The target is a YqcI/YcgG family protein from Streptomycetaceae, and the binder is a three-helix miniprotein of 65 residues.

Target sequence: MADPHLTAPSDAVRAMEPIVNGTLCPFATKARLRGAPCFDPLRTLRENLEDSVEPLLAFSRDAEREGLDGFLYRFPAAAVGTGVEELGELVRLLVDVLAEADPVCPAGRDRAEILGGKWRFRFAGIDYFLAVFSPVYGADHSRSTFGITDSVFLMMQPNSSFHARLGAQGRKTRAKIRAKFTDAHGGYPSYETEAFKFVLPLRHEDPPVEWYDAEISRLKVAG

Starting binder sequence: MIKDEMTEEQFAALVWFVRHTMGNPELARRLLEAWEDGSEESADFILSTLERALRVAGLDDEDDQ

Here is the predicted structure of the unmutated complex.
């Protein structure tokens, strides 16, 4: 196999090792990750995100076939900030840039669907989970960087990763349990959907971070 | 018992999702304890948590289509 030793690991993937090792080292070390292009400080944040579009499209085409688990961005903390509001701005910009560039369905955020719990981040026909890791989070926080101080990481995990690893097993048990959870919670509450989990609050019990629009608080009153 | 239903790799993916995507480190910790416990009750807890995770991820409908 020429690729493993002839292909340098992505800067982002190597830099993420403390996070992988700090959380579930024995289980997570086998994740098949690809990195976004290395951040270019001579380009704006938006330009760097635009530069990731073609690599992400390639990742998206290969994700299910190759069993890929995540597409990983590494941002210099100095370029994007580390605080929760700055992370929200980063996610908002990334989602908007990618949606604008999506050749399959170039649509942006939909506030009504986000508030209603129906919105998924979709790119190139694939639903993606986003998780942001930052130095702002303490060591016991699920989004801790475990001692990394100079970088913010954003992981995009395609739903095919979980389908490949989780989707077939336990069908009888899933059917029984699904019956228990279907009625009173027809959909899950909006605060349980992944859109509200892209950027976590400083403490897990705090209200969700409203990365998608400052006006969202008024719409929650109407619902 | 649970290890007849779910490989270690599959379990690791569930723990990652719960901890990092759902943002629930306590639930992830309970999953790890249940995995080592091995009882039928622990297996049911793990599988019910899997079903919740799949609903959050929107993946459960694909198996029923």
């Amino acid at each position: 196999m020429a690729d493993p030793h002839l292909t340098a690991p992505s800067d982002a993937v190597r830099a993420m090792e403390p996070i992988v090792n700090g959380t579930l080292c024995p289980f997570a070390t086998k994740a098949r990750l690809r990195g976004a292009p290395c951040f270019d400080p001579l380009r704006t944040l938006r330009e760097n995100l635009e530069d990731s579009v073609e690599p992400l499209l390639a990742f998206s085409r290969d994700a299910e076939r190759e069993g890929l688990d995540g597409f990983l961005y590494r941002f210099p903390a100095a370029a994007v900030g580390t605080g929760v509001e700055e992370l929200g701005e980063l996610v908002r910009l990334l989602v908007d840039v990618l949606a604008e560039a999506d050749p399959v369905c170039p649509a942006g955020r939909d506030r009504a669907e986000i508030l209603g719990g129906k919105w998924r981040f979709r790119f190139a026909g694939i639903d993606y989970f986003l998780a942001v890791f930052s130095p702002v989070y303490g060591a016991d926080h699920s989004r801790s960087t475990f001692g990394i101080t100079d970088s913010v990481f954003l992981m995009m995990q395609p739903n095919s990763s979980f389908h490949a690893r989780l989707g077939a097993q336990g069908r009888k048990t899933r059917a029984k349990i699904r019956a228990k959870f279907t009625d009173a919670h027809g959909g899950y509450p909006s605060y349980e959907t992944e859109a509200f989990k892209f950027v976590l609050p400083l403490r897990h019990e705090d209200p969700p971070v409203e990365w998608y629009d400052a006006e969202i608080s008024r719409l929650k009153v109407a619902g | 018992m649970i290890k007849d239903e779910m490989t270690e790799e599959q379990f690791a993916a569930l723990v990652w999702f719960v901890r990092h995507t759902m943002g629930n480190p306590e639930l992830a910790r309970r999953l790890l304890e249940a995995w080592e416990d091995g009882s039928e009750e622990s297996a049911d807890f793990i599988l019910s948590t899997l079903e919740r995770a799949l609903r959050v991820a929107g993946l459960d409908d694909e198996d029923d289509q």

Every structure and every binding outcome described here is computed, with a model judging how good each interface looks; nothing is measured, and whether any of these designs binds in reality is unknown.

In the modelled complex, the binder meets the target mainly through its first and third helices. On helix 1, F17 lies against the target's F129 and F162, A13 and Q10 touch the target's R165, and E9 forms a salt bridge with that same arginine. Near the end of this helix, R19 and H20 reach the target loop around S142. On helix 3, L50 and L54 meet the target's L166, while E51 pairs with R178. The loop after helix 3 adds acidic residues, D60, D63 and D64, opposite the target's R174 and R178. The site therefore combines greasy surface with a strongly basic patch. Helix 2 contributes little beyond P25, which touches the target's H204. Each candidate below is compared with the current lead, which at first is this starting design.

The first candidate carries two mutations, L14F and D60N. In the lead, L14 makes only slight contact with the target's F162 and L166, and D60 forms a salt bridge with R178. Once both mutations are made, the binder is predicted to grip the target more loosely than the lead does, so the lead stands. Neither new residue is placed with confidence. Asparagine carries no charge to pair with R178, which may contribute, but the two mutations are not separated.

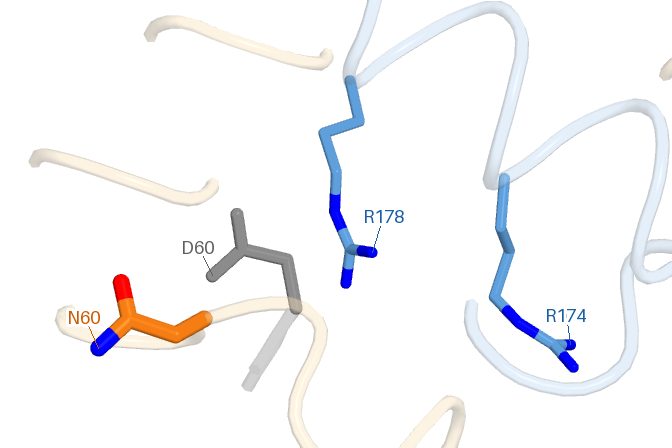
D60N beside the target's R174 and R178, with the old side chain in gray, the new one in orange and the target's residues in blue. Dashes in these pictures mark polar contacts in a single prediction; some don't hold up in repeat predictions, and the text doesn't count them.

The second candidate combines R19Y and S48G. R19 rests on the target's S142 and bonds to it through its backbone, while S48 lightly touches I177. Tagged R19Y and S48G, the binder is predicted to bind the target as before, and the lead is kept. Y19 retains the backbone hydrogen bond and adds contact with L24; G48 only grazes F181. The preserved backbone bond may explain why such different side chains are tolerated at position 19.

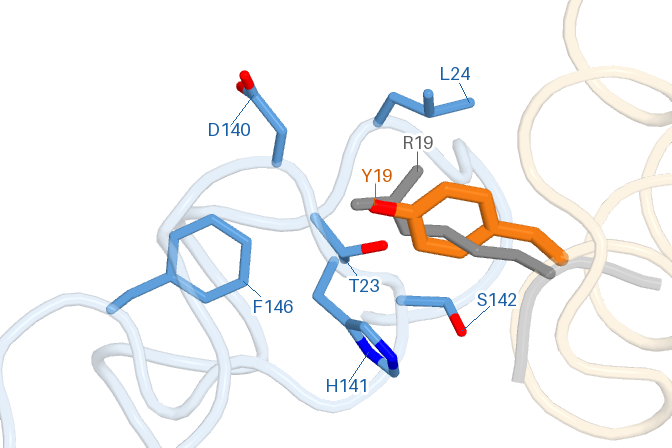
R19Y near the target's L24 and S142, with T23, D140, H141 and F146 around them.

The third candidate has a single mutation, E8Y, at a helix 1 position where the glutamate lies against the target's F27. Assessed against the lead, its predicted binding is judged equivalent, and the mutation is not carried forward. Y8 now has only a slight contact with P26, but elsewhere V15 reaches C25 and D44 reaches K180. These gains may offset the lost contact with F27.

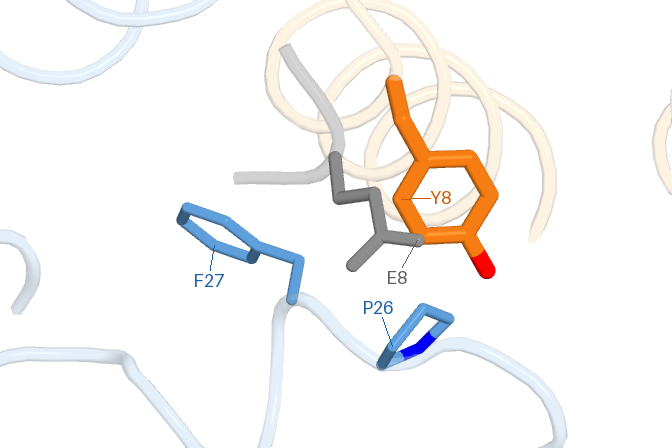
E8Y beside the target's P26 and F27.

The fourth candidate pairs T21E with S48K. T21 touches the target's F129, and S48 makes its light contact with I177. Once these mutations are made, the binder is expected to hold the target less tightly than the lead does, and the lead is unchanged. Neither new side chain has a dependable position in the model. A negative charge at position 21 may be unwelcome near the target's E194, although S48K could equally be at fault.

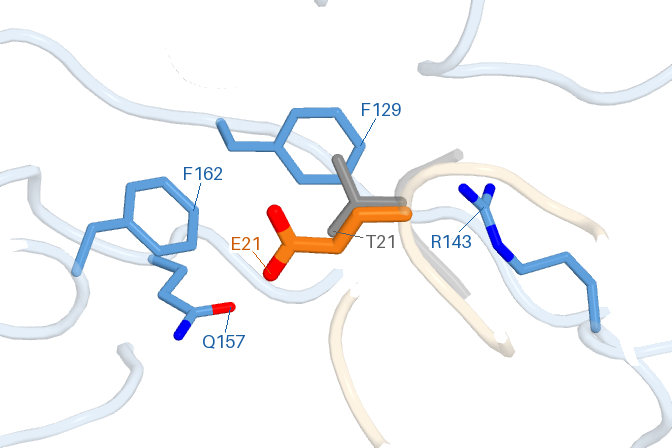
T21E near the target's F129, R143, Q157 and F162.

The fifth candidate carries E5R and E8W. E5, in the loop before helix 1, is only loosely near the target's Q169, and E8 again starts against F27. Tagged E5R and E8W, the binder is predicted to bind the target as before, so neither mutation is kept. R5 forms a hydrogen bond to Q169, but through its backbone rather than its new side chain, and W8 finds no lasting partner. Together with E8Y, this suggests that position 8 contributes little.

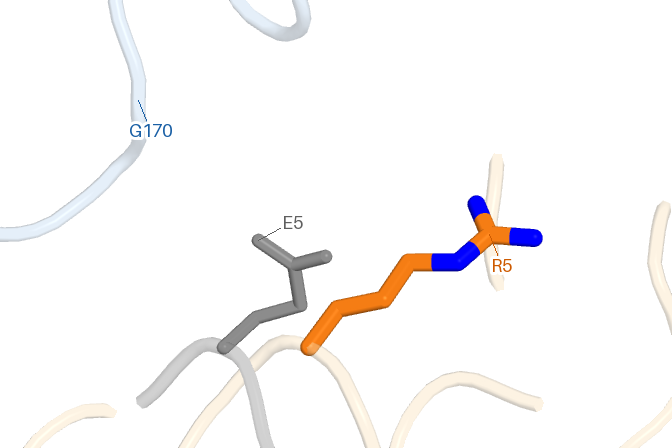
E5R beside the target's G170.

The sixth candidate changes only E9, to tyrosine, E9Y. The glutamate forms the salt bridge with the target's R165. Set against the lead, the variant's predicted binding is judged worse, and E9 stays. The model offers no reliable placement for Y9. The likely reason is charge: tyrosine is neutral and cannot replace the glutamate's salt bridge.

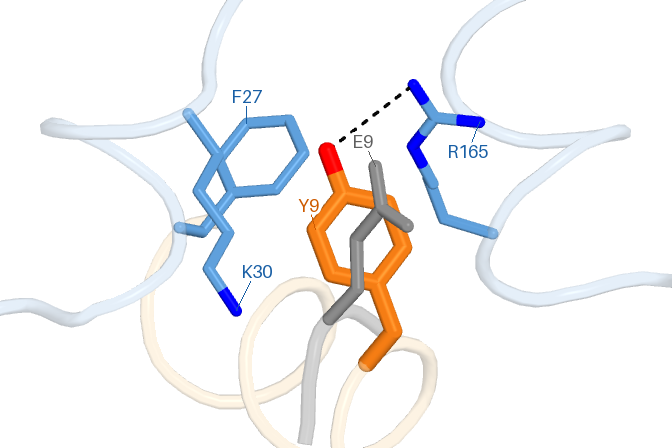
E9Y with the target's F27, K30 and R165.

The seventh candidate combines E51S on helix 3 with E62M in the loop that follows. E51 touches the target's I177 and forms a salt bridge with R178; E62 has no stable contact. Once both are made, the binder is predicted to grip the target about as tightly as the lead does, and the lead remains. S51 touches F181 instead, while M62 lies against R174 and R178. The new methionine contacts may compensate for the lost salt bridge.

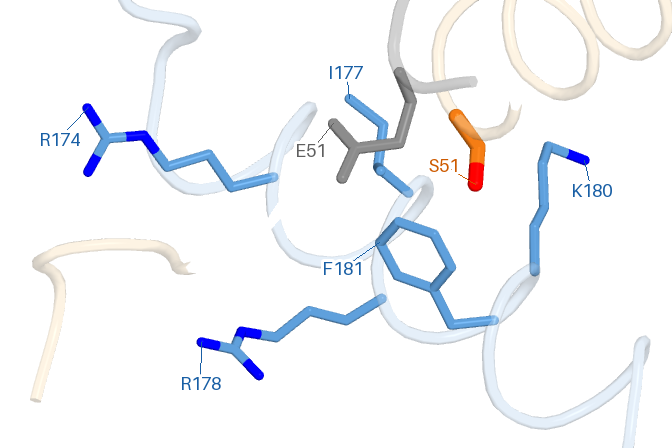
E51S among the target's R174, I177, R178, K180 and F181.

The eighth candidate brings R19Q and A57I together. R19 holds S142 as before, and A57, on helix 3, touches the target's F129. Tagged R19Q and A57I, the binder is now predicted to bind the target more readily, and both mutations are carried forward. Q19 keeps its predecessor's contacts with S142. I57 reaches F162, H163 and L166, and its backbone bonds to N159 and H163. The larger greasy side chain plausibly fills this surface better than alanine, though the pair is not tested apart.

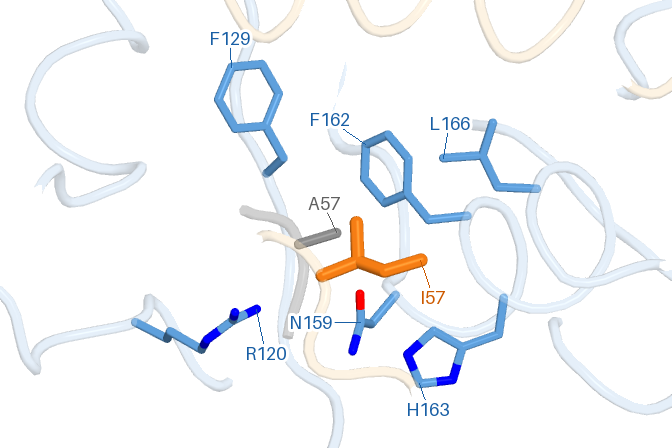
A57I among the target's R120, F129, N159, F162, H163 and L166.

The ninth candidate adds A13I and Q19T to this new lead. A13 lies against the target's R165, and Q19 holds S142. Assessed against the lead, its predicted binding is judged far worse, and both mutations are dropped. Neither I13 nor T19 settles into a trustworthy position. Isoleucine may be too bulky where alanine fits closely, but Q19T could share the blame.

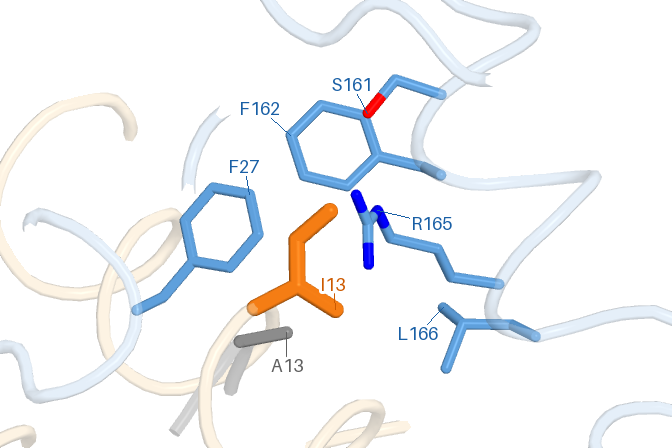
A13I near the target's F27, S161, F162, R165 and L166.

The tenth candidate returns to position 13 with A13D, joined by R29M on helix 2. A13 has the same contact with R165, and R29 only brushes the target's L24. Once these mutations are made, the binder is predicted to grip the target far more loosely than the lead does, so the lead stands. Again the new residues have no dependable placement. Aspartate might be expected to suit R165, so its greater size than alanine is the more likely difficulty, with R29M still a possible contributor.

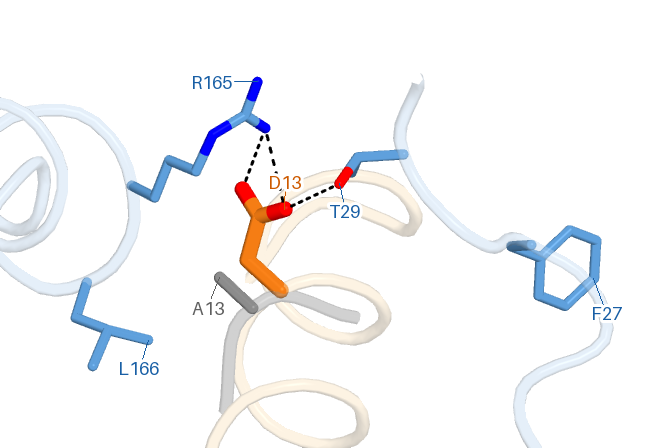
A13D near the target's F27, T29, R165 and L166.

The eleventh candidate carries T21R and P25S. T21 touches the target's F129, and P25, at the start of helix 2, touches H204. Tagged T21R and P25S, the binder is predicted to bind the target more readily, and both mutations join the lead. R21 lies against F129 and F162, hydrogen-bonds to N159 and forms a salt bridge with E194. S25 makes only light contacts around S142. The arginine's positive charge plausibly suits E194, but the pair is not separated.

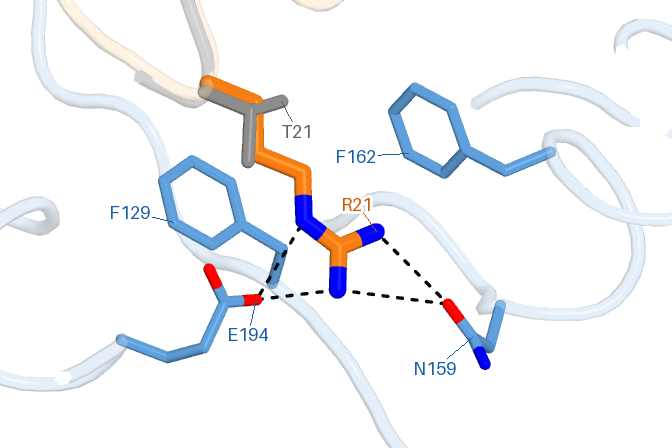
T21R among the target's F129, N159, F162 and E194.

The twelfth candidate combines R21K with E51H. R21 has the contacts just described, and E51 touches I177 and R178. Compared with the lead, the variant is judged worse in predicted binding, and R21 and E51 are retained. K21 keeps the salt bridge with E194 and both aromatic contacts but loses the hydrogen bond to N159; H51 touches I177 and F181. That lost bond may matter, though E51H cannot be excluded as the cause.

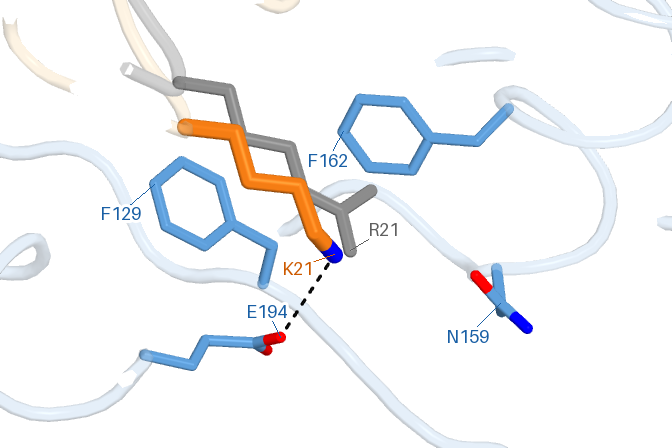
R21K among the target's F129, N159, F162 and E194.

The thirteenth candidate has one mutation, L54F, on helix 3, where the leucine touches the target's L166 and R174. Once it is made, the binder is predicted to grip the target more tightly than the lead does, and F54 is carried forward. F54 keeps R174 but gives up L166. Nearby, L59 gains a backbone hydrogen bond to R178, and D60 a salt bridge with R174. An aromatic ring can sit favorably against a positively charged arginine, which may be part of the reason.

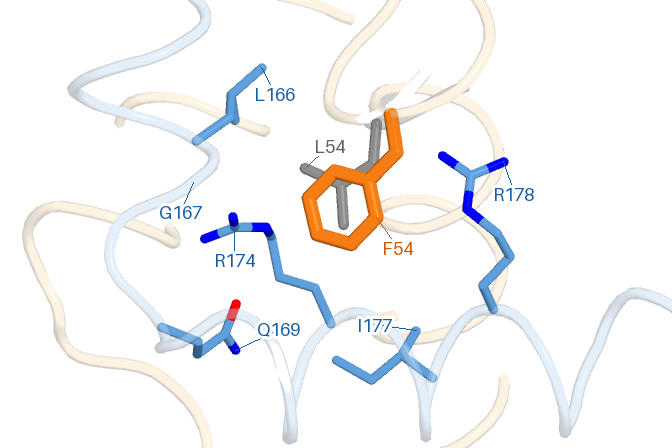
L54F near the target's L166, G167, Q169, R174, I177 and R178.

The fourteenth candidate pairs V15M with E51F. V15 touches the target's L24 and C25, and E51 touches I177, R178 and F181. Tagged V15M and E51F, the binder is predicted to bind the target less readily, and the lead is unchanged. Both new residues keep the same partners as the old. Small contacts disappear elsewhere, including E9 with F27 and W16 with T23, but the contacts do not clearly explain the result.

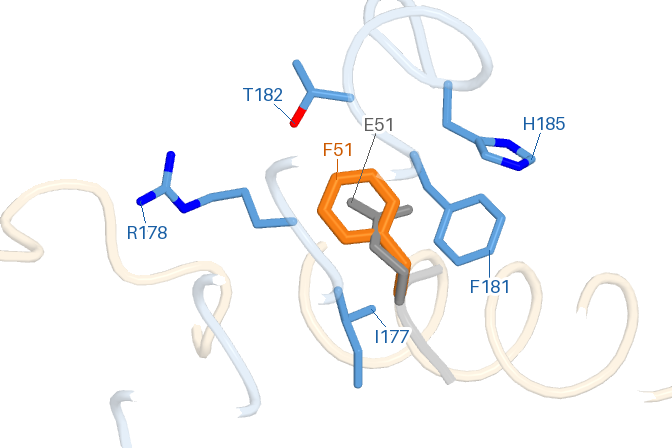
E51F with the target's I177, R178, F181, T182 and H185.

The fifteenth candidate repeats E51F, this time with S25I. S25 hydrogen-bonds through its side chain to the backbone of the target's S142. In the comparison with the lead, predicted binding is judged equivalent, and neither mutation is kept. F51 again holds I177, R178 and F181. I25 touches L24 and D140 and bonds to S142 through its own backbone, which may make up for the lost side-chain bond.

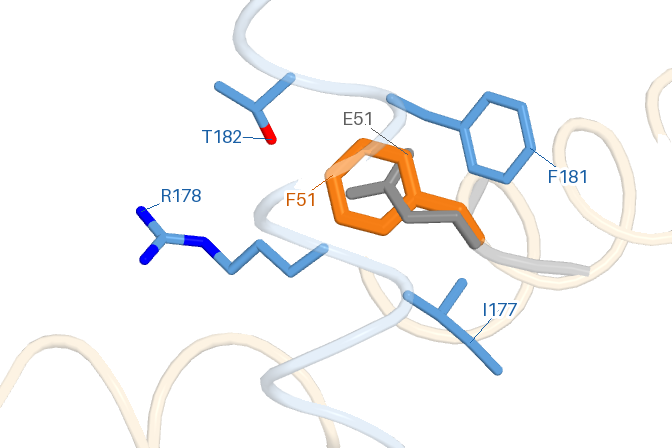
E51F with the target's I177, R178, F181 and T182.

The sixteenth candidate changes D44 alone, D44W. This helix 3 aspartate forms a salt bridge with the target's K180 and touches F181. Once it is replaced, the binder is expected to grip the target more loosely than the lead does, so D44 stays. W44 has no stable contact with the target, and D60 loses its salt bridge with R174. The loss of negative charge opposite K180 is the likely reason.

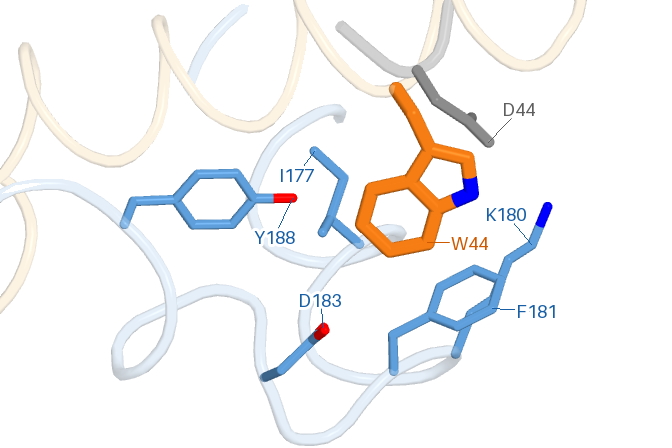
D44W near the target's I177, K180, F181, D183 and Y188.

The best design overall is therefore the lead after L54F. It combines R19Q, A57I, T21R, P25S and L54F, and it is predicted to bind far better than the starting design.

Final binder sequence: MIKDEMTEEQFAALVWFVQHRMGNSELARRLLEAWEDGSEESADFILSTLERAFRVIGLDDEDDQ

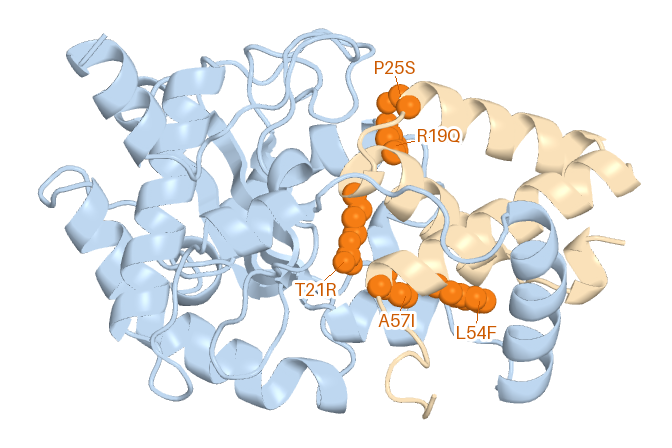
The whole final complex, with the target in pale blue, the binder in pale orange and the side chains that differ from the start shown as orange spheres.

Taken together, the predictions favor a binder that matches both the greasy and the charged parts of this target. In the final model, W16 and F17 on helix 1 and L50 and I57 on helix 3 cover the surface around F162 and L166; of these, only position 57 is varied, and there a larger aliphatic side chain appears in a favorable pair. Position 13 seems to need a small residue, since both larger replacements accompany large predicted losses, though each comes with a second mutation. Position 21 appears to favor arginine, which reaches N159 and E194, over glutamate or lysine, again with paired changes leaving some doubt.

The basic patch favors acids at particular places. Single mutations support E9, at least in the starting design, and D44, where neutral aromatic residues are predicted to weaken binding. D60 probably belongs with them, but its test is shared with L14F. Position 54 favors phenylalanine over leucine beside R174, a result that stands on its own. Positions 8, 19 and 25 tolerate some changes in the model, as does position 51 in certain combinations, so they offer less to gain. What the predictions advise against is bulk at position 13, negative charge at position 21, and the loss of acids facing the target's arginines and lysines.